Designing a nanobody against an SCP2 domain protein

Picture a leucine on a helix, with acidic and basic side chains for neighbours. It lies in the middle of our site on the SCP2 sterol-binding domain-containing protein from Hydrogenobacter thermophilus. Our binder is a 113-residue nanobody. Every structure and outcome here is a computer prediction, and none is a laboratory measurement.

The target: MKASTDDFLRELKLIAHHMEEAYRSKLESITSPLLLVIRLPDGTDARFVISKRGIKLYQEEQDIPQKIFITYRDFMRVLEKPSRALRYIFEGKIKVVGDYRILMKIFENTL

The starting nanobody: DVQLQASGGGSVQAGGSLRLSCVASQNILNFFFMGWYRQVPGSQRERVALISSDEASYAGSVEGRFTISRDNAKNSIYLQMNNLKPEDSAVYYCRARSGRSYWGQGTQVTVSS

Folding the sequences together gives this model.
């Protein structure tokens, strides 16, 4: 209601900053970047690159074959309870694209 | 469950200062961010300031006048409000965000000209 695309992006940037600090050593072990695409409640997308450099907004000139698609609401529910991630993949709430071997390594280090 | 207790509101003249406090019932390092919002009757709540670790952001209307801060040991955030204007009059709410949002009860700020 009072939230706009800009407000959701501000919140996601703050979350990204928190996660960079909380998971710094795990991020540094990442060998291939991951694109996280979050569908915002207004129907637009927020895109973040997760890599050893951190969790940064996506620059369109970068091709990232490993991708995760999720809605804002489901993303927040996974952040609250990470065990939901596997269930949401089975339910189709999380779409995973790319080399599953690379994605499995990232999930093992995070989950 | 998470409880947030906001305090520090009151009446001041324009140009004055107030400091709001918000105490959380659990470790604030567990939240992705916390912040202050305000609402006048008949309007939607608006963001005033957010803080995550040491990074803060502000609404344009308060930047340079308000400062948000954190005290992890006291599980608290604060809003230092300087050079207050009548248009800052509102009920101020504390918010904490994890996978869900938690809101405190409001504290009234009234700035008279």
């Amino acid at each position: 209601m009072k939230a706009s695309t800009d407000d959701f992006l501000r919140e996601l940037k703050l979350i990204a900053h928190h996660m960079e600090e909380a998971y710094r050593s795990k991020l540094e072990s990442i060998t291939s970047p991951l694109l996280l695409v979050i569908r915002l409640p207004d129907g637009t997308d927020a895109r973040f690159v997760i890599s050893k450099r951190g969790i940064k907004l996506y620059q369109e000139e970068q091709d990232i074959p490993q991708k995760i698609f999720i809605t804002y609401r489901d993303f927040m529910r996974v952040l609250e309870k990470p065990s939901r991630a596997l269930r949401y993949i089975f339910e189709g709430k999380i779409k995973v694209v790319g080399d599953y071997r690379i994605l499995m390594k990232i999930f093992e280090n995070t989950l | 469950d998470v409880q947030l207790q906001a305090s520090g509101g009151g009446s001041v003249q324009a140009g004055g200062s107030l400091r709001l406090s918000c105490v959380a019932s659990q470790n604030i390092l567990n939240f992705f961010f916390m912040g202050w919002y305000r609402q006048v009757p008949g309007s939607q709540r608006e963001r005033v300031a957010l803080i995550s670790s040491d990074e803060a952001s502000y609404a344009g209307s308060v930047e340079g006048r308000f400062t948000i801060s954190r005290d992890n040991a006291k599980n608290s955030i604060y809003l230092q409000m300087n050079n207050l204007k009548p248009e800052d009059s509102a009920v101020y709410y504390c918010r904490a965000r994890s996978g869900r949002s938690y809101w405190g009860q409001g504290t009234q700020v009234t700035v008279s000209s």

Residues are numbered sequentially along each chain, without an antibody numbering scheme. At the outset, the binder's F33, L50 and S52 gather around that leucine, the target's L14, while the binder's F32 rests against the target's I15, H18, M19 and L79. Each design makes one edit to the best sequence so far, which we call the reference.

1. We begin in CDR3 with R95→K, whose predicted binding trails that of the reference. R95 forms a salt bridge with the target's E11, and with lysine the complex has no reliable placement. The charge is unchanged, so arginine's reach and broad, hydrogen-bonding tip probably matter. We keep R95.

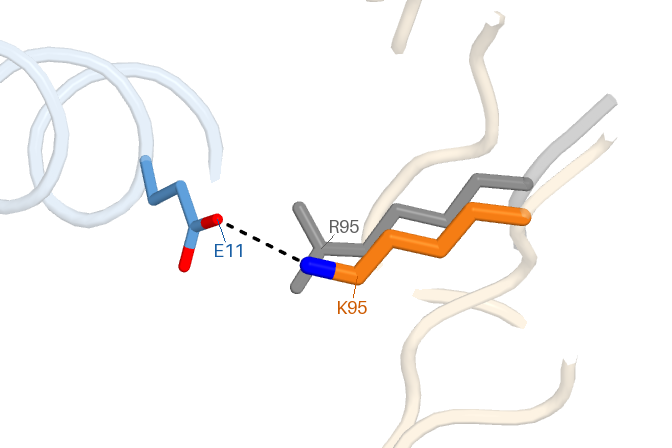
R95→K beside the target's E11, with the old side chain gray, the new one orange and target residues blue. These views use one predicted model apiece and draw its polar contacts as dashes; a bond that most other predictions lack is treated as absent in the text.

2. Following F31→L in CDR1, predicted binding is essentially unaltered. The phenylalanine only grazes the target's H18, while the leucine version makes a backbone hydrogen bond to it. Elsewhere, the binder's S57 gains a hydrogen bond to the target's R10, but its D54 nears the like-charged E21. These may offset each other, and the reference stands.

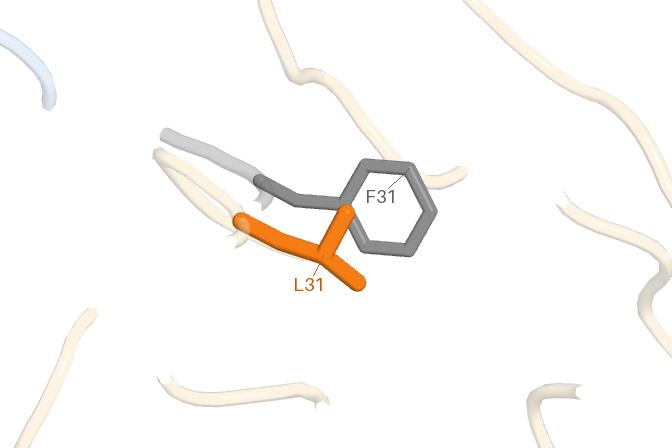
A close view of F31→L, with no target residue near enough to draw.

3. For E55→L in CDR2, the affinity prediction is an improvement over the reference. Glutamate hardly meets the target's L14 and H17, whereas leucine settles against both, plausibly extending the nonpolar cover over L14. The binder's F31 backbone and D54 also gain hydrogen bonds to the target's H18 and H17 respectively, though D54 approaches E21. This design becomes the reference.

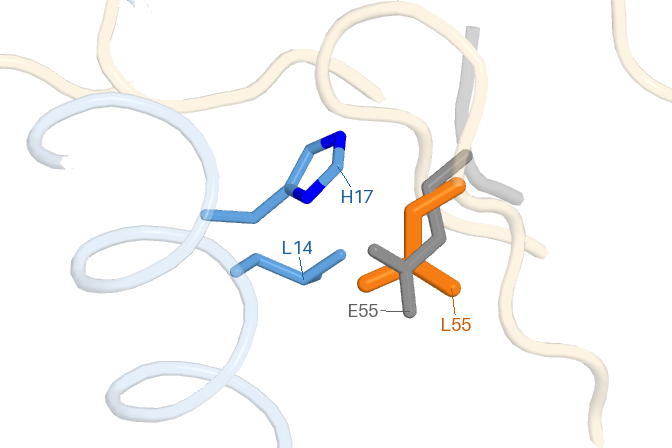
E55→L with the target's L14 and H17.

4. Modelled binding by the S52→N variant, also in CDR2, falls below that of the reference. Serine sits against the target's L14 and hydrogen-bonds to its backbone. Asparagine does both and adds a hydrogen bond to the target's H17, so the contacts alone do not explain the decline. Perhaps the larger side chain is cramped. S52 stays.

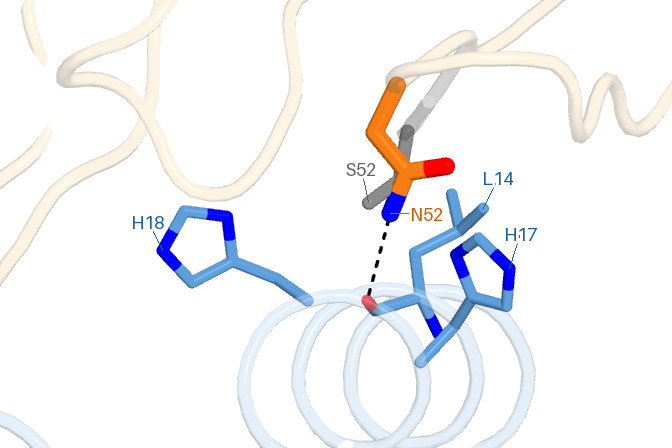
S52→N with the target's L14, H17 and H18.

5. Following L50→K in CDR2, predicted binding is sharply reduced. Leucine lies against the target's L14, and with lysine no dependable arrangement emerges. The likely cost is putting a charge, which prefers water, into a contact between two hydrocarbon side chains. We retain L50.

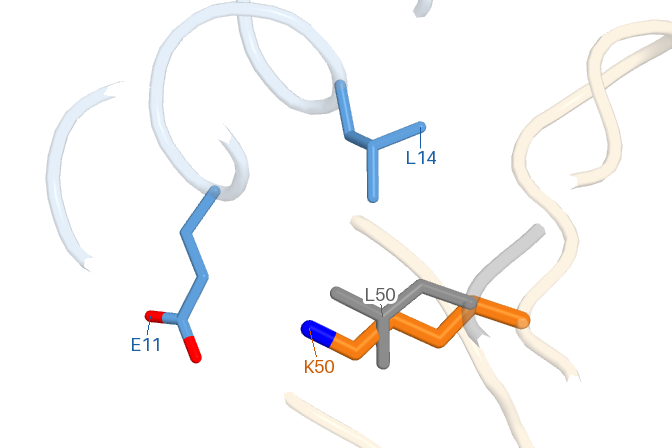
L50→K with the target's E11 and L14.

6. Now F31→L returns, with L55 in place, and the affinity prediction improves on the reference. Both residues make the same backbone hydrogen bond to the target's H18, so the contacts offer no explanation. Comparison with design 2 suggests that an edit's value can depend on the surrounding sequence. We carry L31 forward.

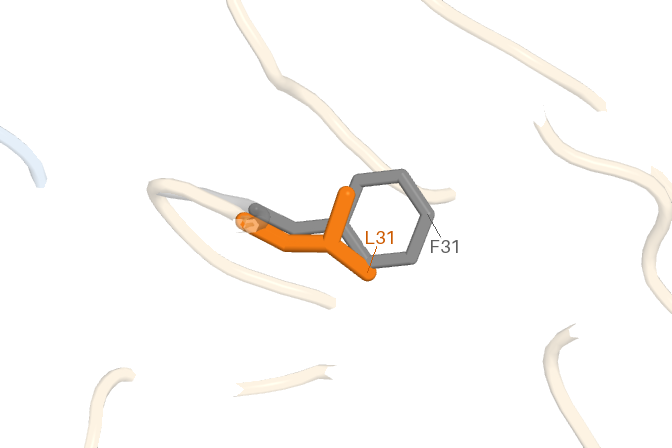
F31→L in the L55 background, with no target residue close enough to show.

7. Computed binding by the S57→D variant, in CDR2, surpasses that of the reference. Serine only brushes the target's R10, while aspartate lies against it and forms a salt bridge. The negative charge may be especially welcome because the binder's framework R47 also sits near R10. D57 joins L31 and L55 in the reference.

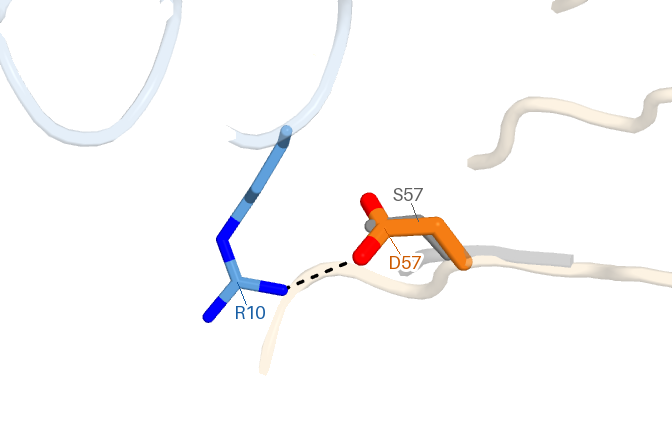
S57→D beside the target's R10.

8. Following F33→L in CDR1, predicted binding drops steeply. Phenylalanine spans the target's E11, L14 and I15, but leucine misses I15. The binder's F32 also loses I15, and L31 loses its hydrogen bond to H18. New bonds from the binder's R97 to the target's E11 and Y72 do not compensate. The ring seems to support its whole loop, and we keep it.

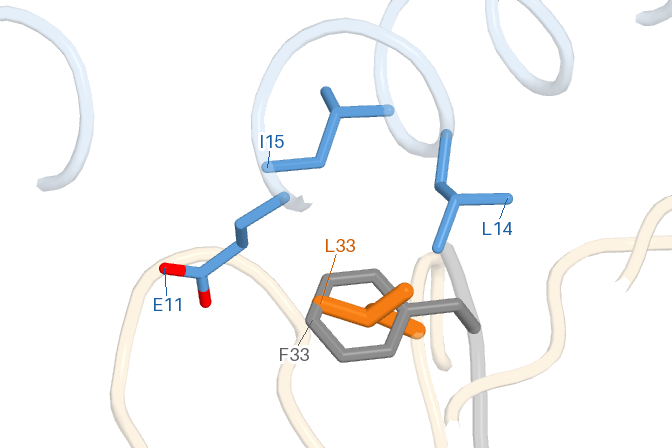
F33→L with the target's E11, L14 and I15.

9. For S53→G in CDR2, the affinity prediction shows no real departure from the reference. Serine hydrogen-bonds to the target's E21, and glycine has no lasting contact. That bond appears to be worth little, perhaps because water can serve E21 equally well. The reference is unchanged.

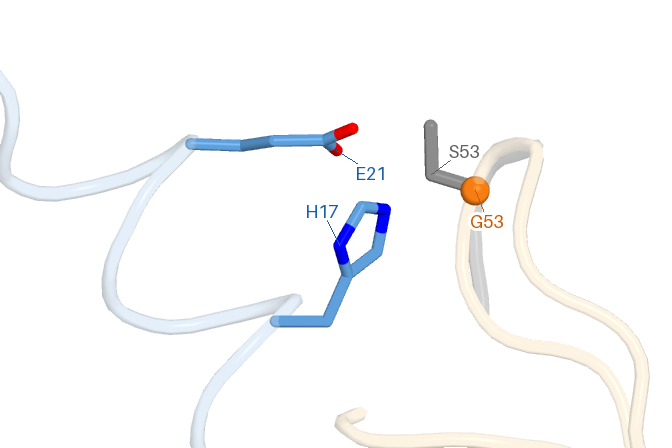
S53→G with the target's H17 and E21.

10. Predicted binding by the A56→T variant resembles that of the reference. Neither residue at this CDR2 position touches the target consistently, so the added methyl and hydroxyl presumably have nothing to engage. We stay with A56.

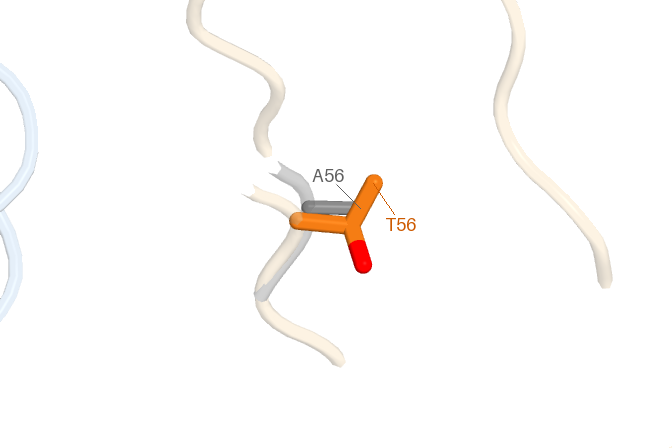
A56→T, with no target residue near enough to appear.

11. Following N30→R in CDR1, modelled binding is about the same. Asparagine and arginine each just skim the target's H18, and the longer, positive side chain finds no new partner. We leave the edit behind.

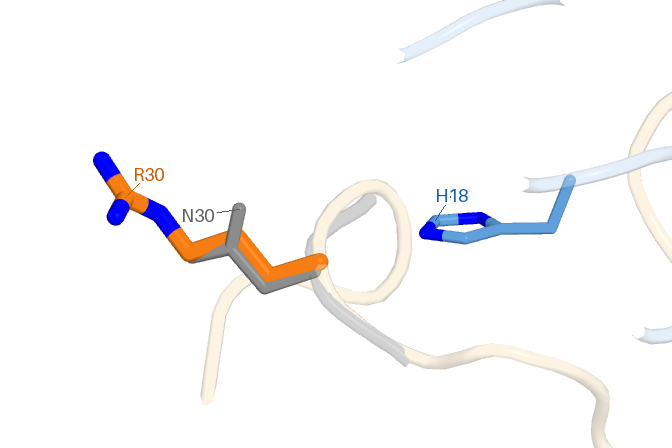
N30→R near the target's H18.

12. With the opposite charge, N30→D, the affinity prediction is level with the reference. Aspartate makes the same glancing contact with the target's H18. Tolerance of both charges suggests a position that mostly faces water. N30 remains.

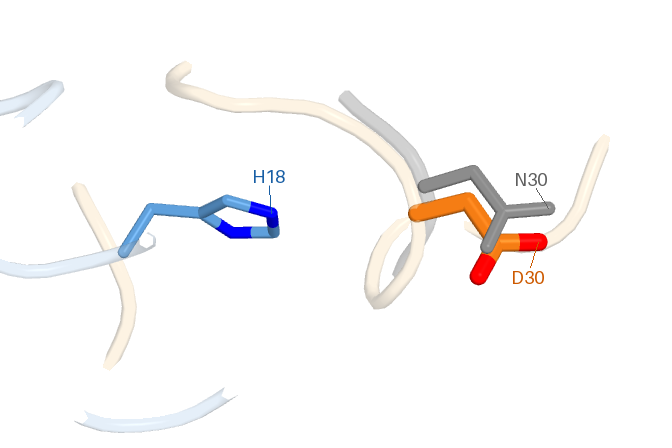
N30→D near the target's H18.

13. Predicted binding by the L55→F variant trails that of the reference. Both side chains rest on the target's L14 and H17, but with phenylalanine the binder's D54 loses its hydrogen bond to H17 and moves away from E21. The binder's S52 gains a hydrogen bond to the target's H18 backbone, and R97 a salt bridge to E11. The bulkier ring may nudge the loop into a poorer overall fit, and we keep leucine.

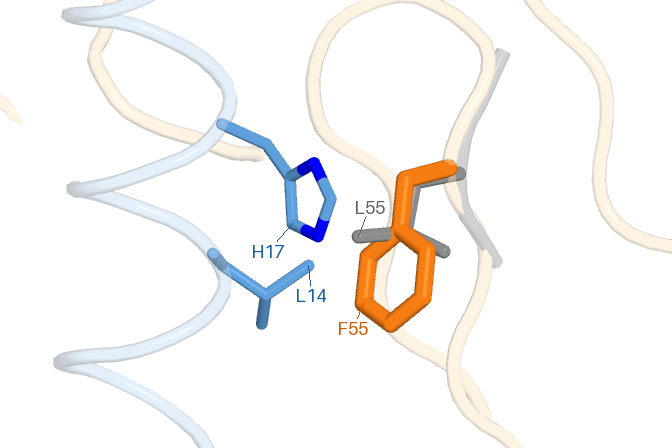
L55→F with the target's L14 and H17.

14. Following R97→K in CDR3, computed binding is little changed. Arginine leans on the target's M76, while lysine scarcely reaches it, so this contact appears to contribute little. The same swap is costly at the binder's position 95, where arginine makes a salt bridge. We retain R97.

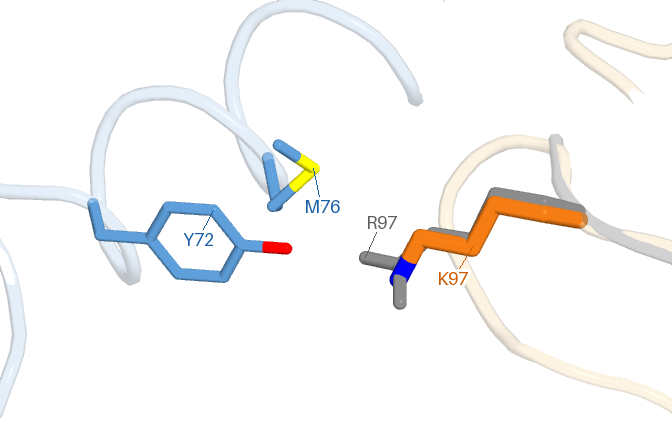
R97→K with the target's Y72 and M76.

15. For F33→R, the affinity prediction is a large decline from the reference. In place of a ring lying across the target's E11, L14 and I15, we get no trustworthy complex. Arginine could in principle pair with E11, but it is probably a poor cover for the two nonpolar residues. F33 stays.

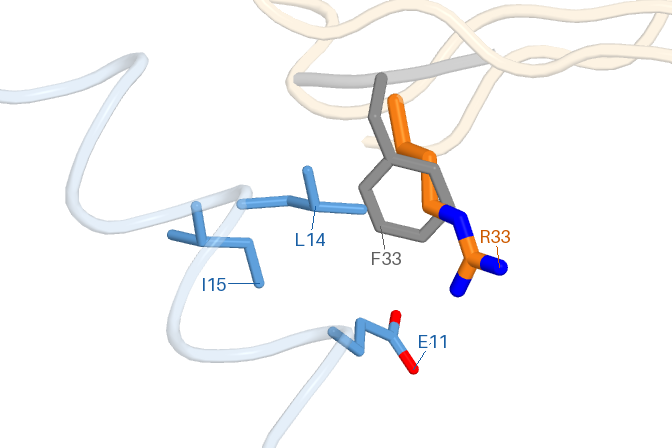
F33→R with the target's E11, L14 and I15.

16. Modelled binding by the S52→Y variant falls far short of the reference. Tyrosine touches the target's L14, I15 and H18, but serine's hydrogen bond to the L14 backbone disappears and the nanobody shifts. Its F32 leaves I15 and H18, and its L31 loses the bond to H18, although F33 picks up the target's M76 and R47 adds contacts with D7. Together with design 4, this suggests room for only a small residue. We keep serine.

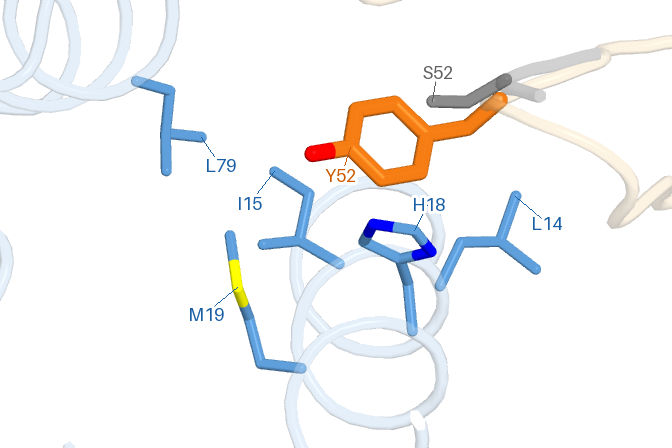
S52→Y, with the old binder laid onto the new pose, among the target's L14, I15, H18, M19 and L79.

17. Following S53→L, predicted binding is much as before. Leucine trades serine's hydrogen bond to the target's E21 for packing against H17, H18 and E21. The binder's L29 gains a backbone hydrogen bond to H18, and D54 moves clear of E21. As with glycine, the position seems permissive, and the reference stands.

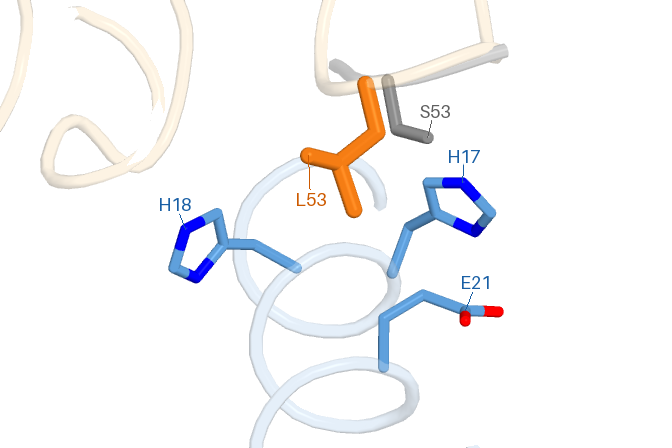
S53→L with the target's H17, H18 and E21.

The best design overall is therefore design 7, carrying E55→L, F31→L and S57→D. Its interface is modelled with confidence, and it is predicted to bind far better than the starting nanobody.

Its sequence: DVQLQASGGGSVQAGGSLRLSCVASQNILNLFFMGWYRQVPGSQRERVALISSDLADYAGSVEGRFTISRDNAKNSIYLQMNNLKPEDSAVYYCRARSGRSYWGQGTQVTVSS

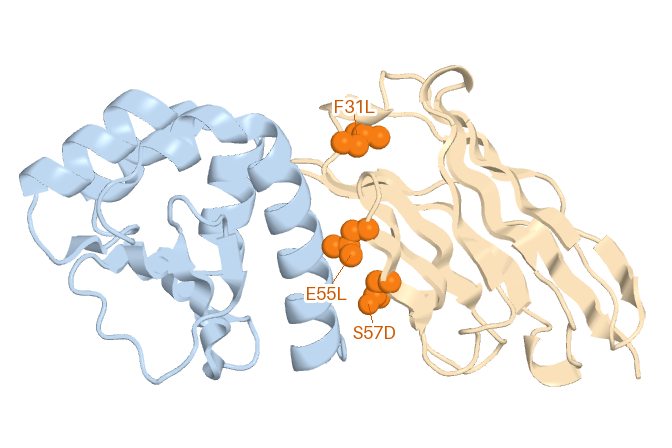
The whole final complex, with the target pale blue, the binder pale orange and side chains that differ from the start as orange spheres.

So what does this target want? The predictions favor close nonpolar cover around its L14 and I15, supplied by the binder's aromatic F33 and leucines at 50 and 55, with a small serine at 52 bonding to the target's backbone. Leucine is also preferred at the binder's 31 once L55 is present. F32 covers the adjoining patch throughout the accepted designs, though no edit tests it.

Around that core, the predictions favor matched charges: the binder's R95 for the target's E11, and its D57 for R10. The final model also pairs the binder's R47 and R100 with the target's D7 and E80, both untested. Binder positions 30, 53, 56 and 97 tolerate the edits tried.

The predictions argue against a positive charge at the binder's 33 or 50, a smaller residue at 33, extra bulk at 52, phenylalanine at 55 and lysine at 95. On this surface, fit around L14 seems to matter more than simply adding contacts.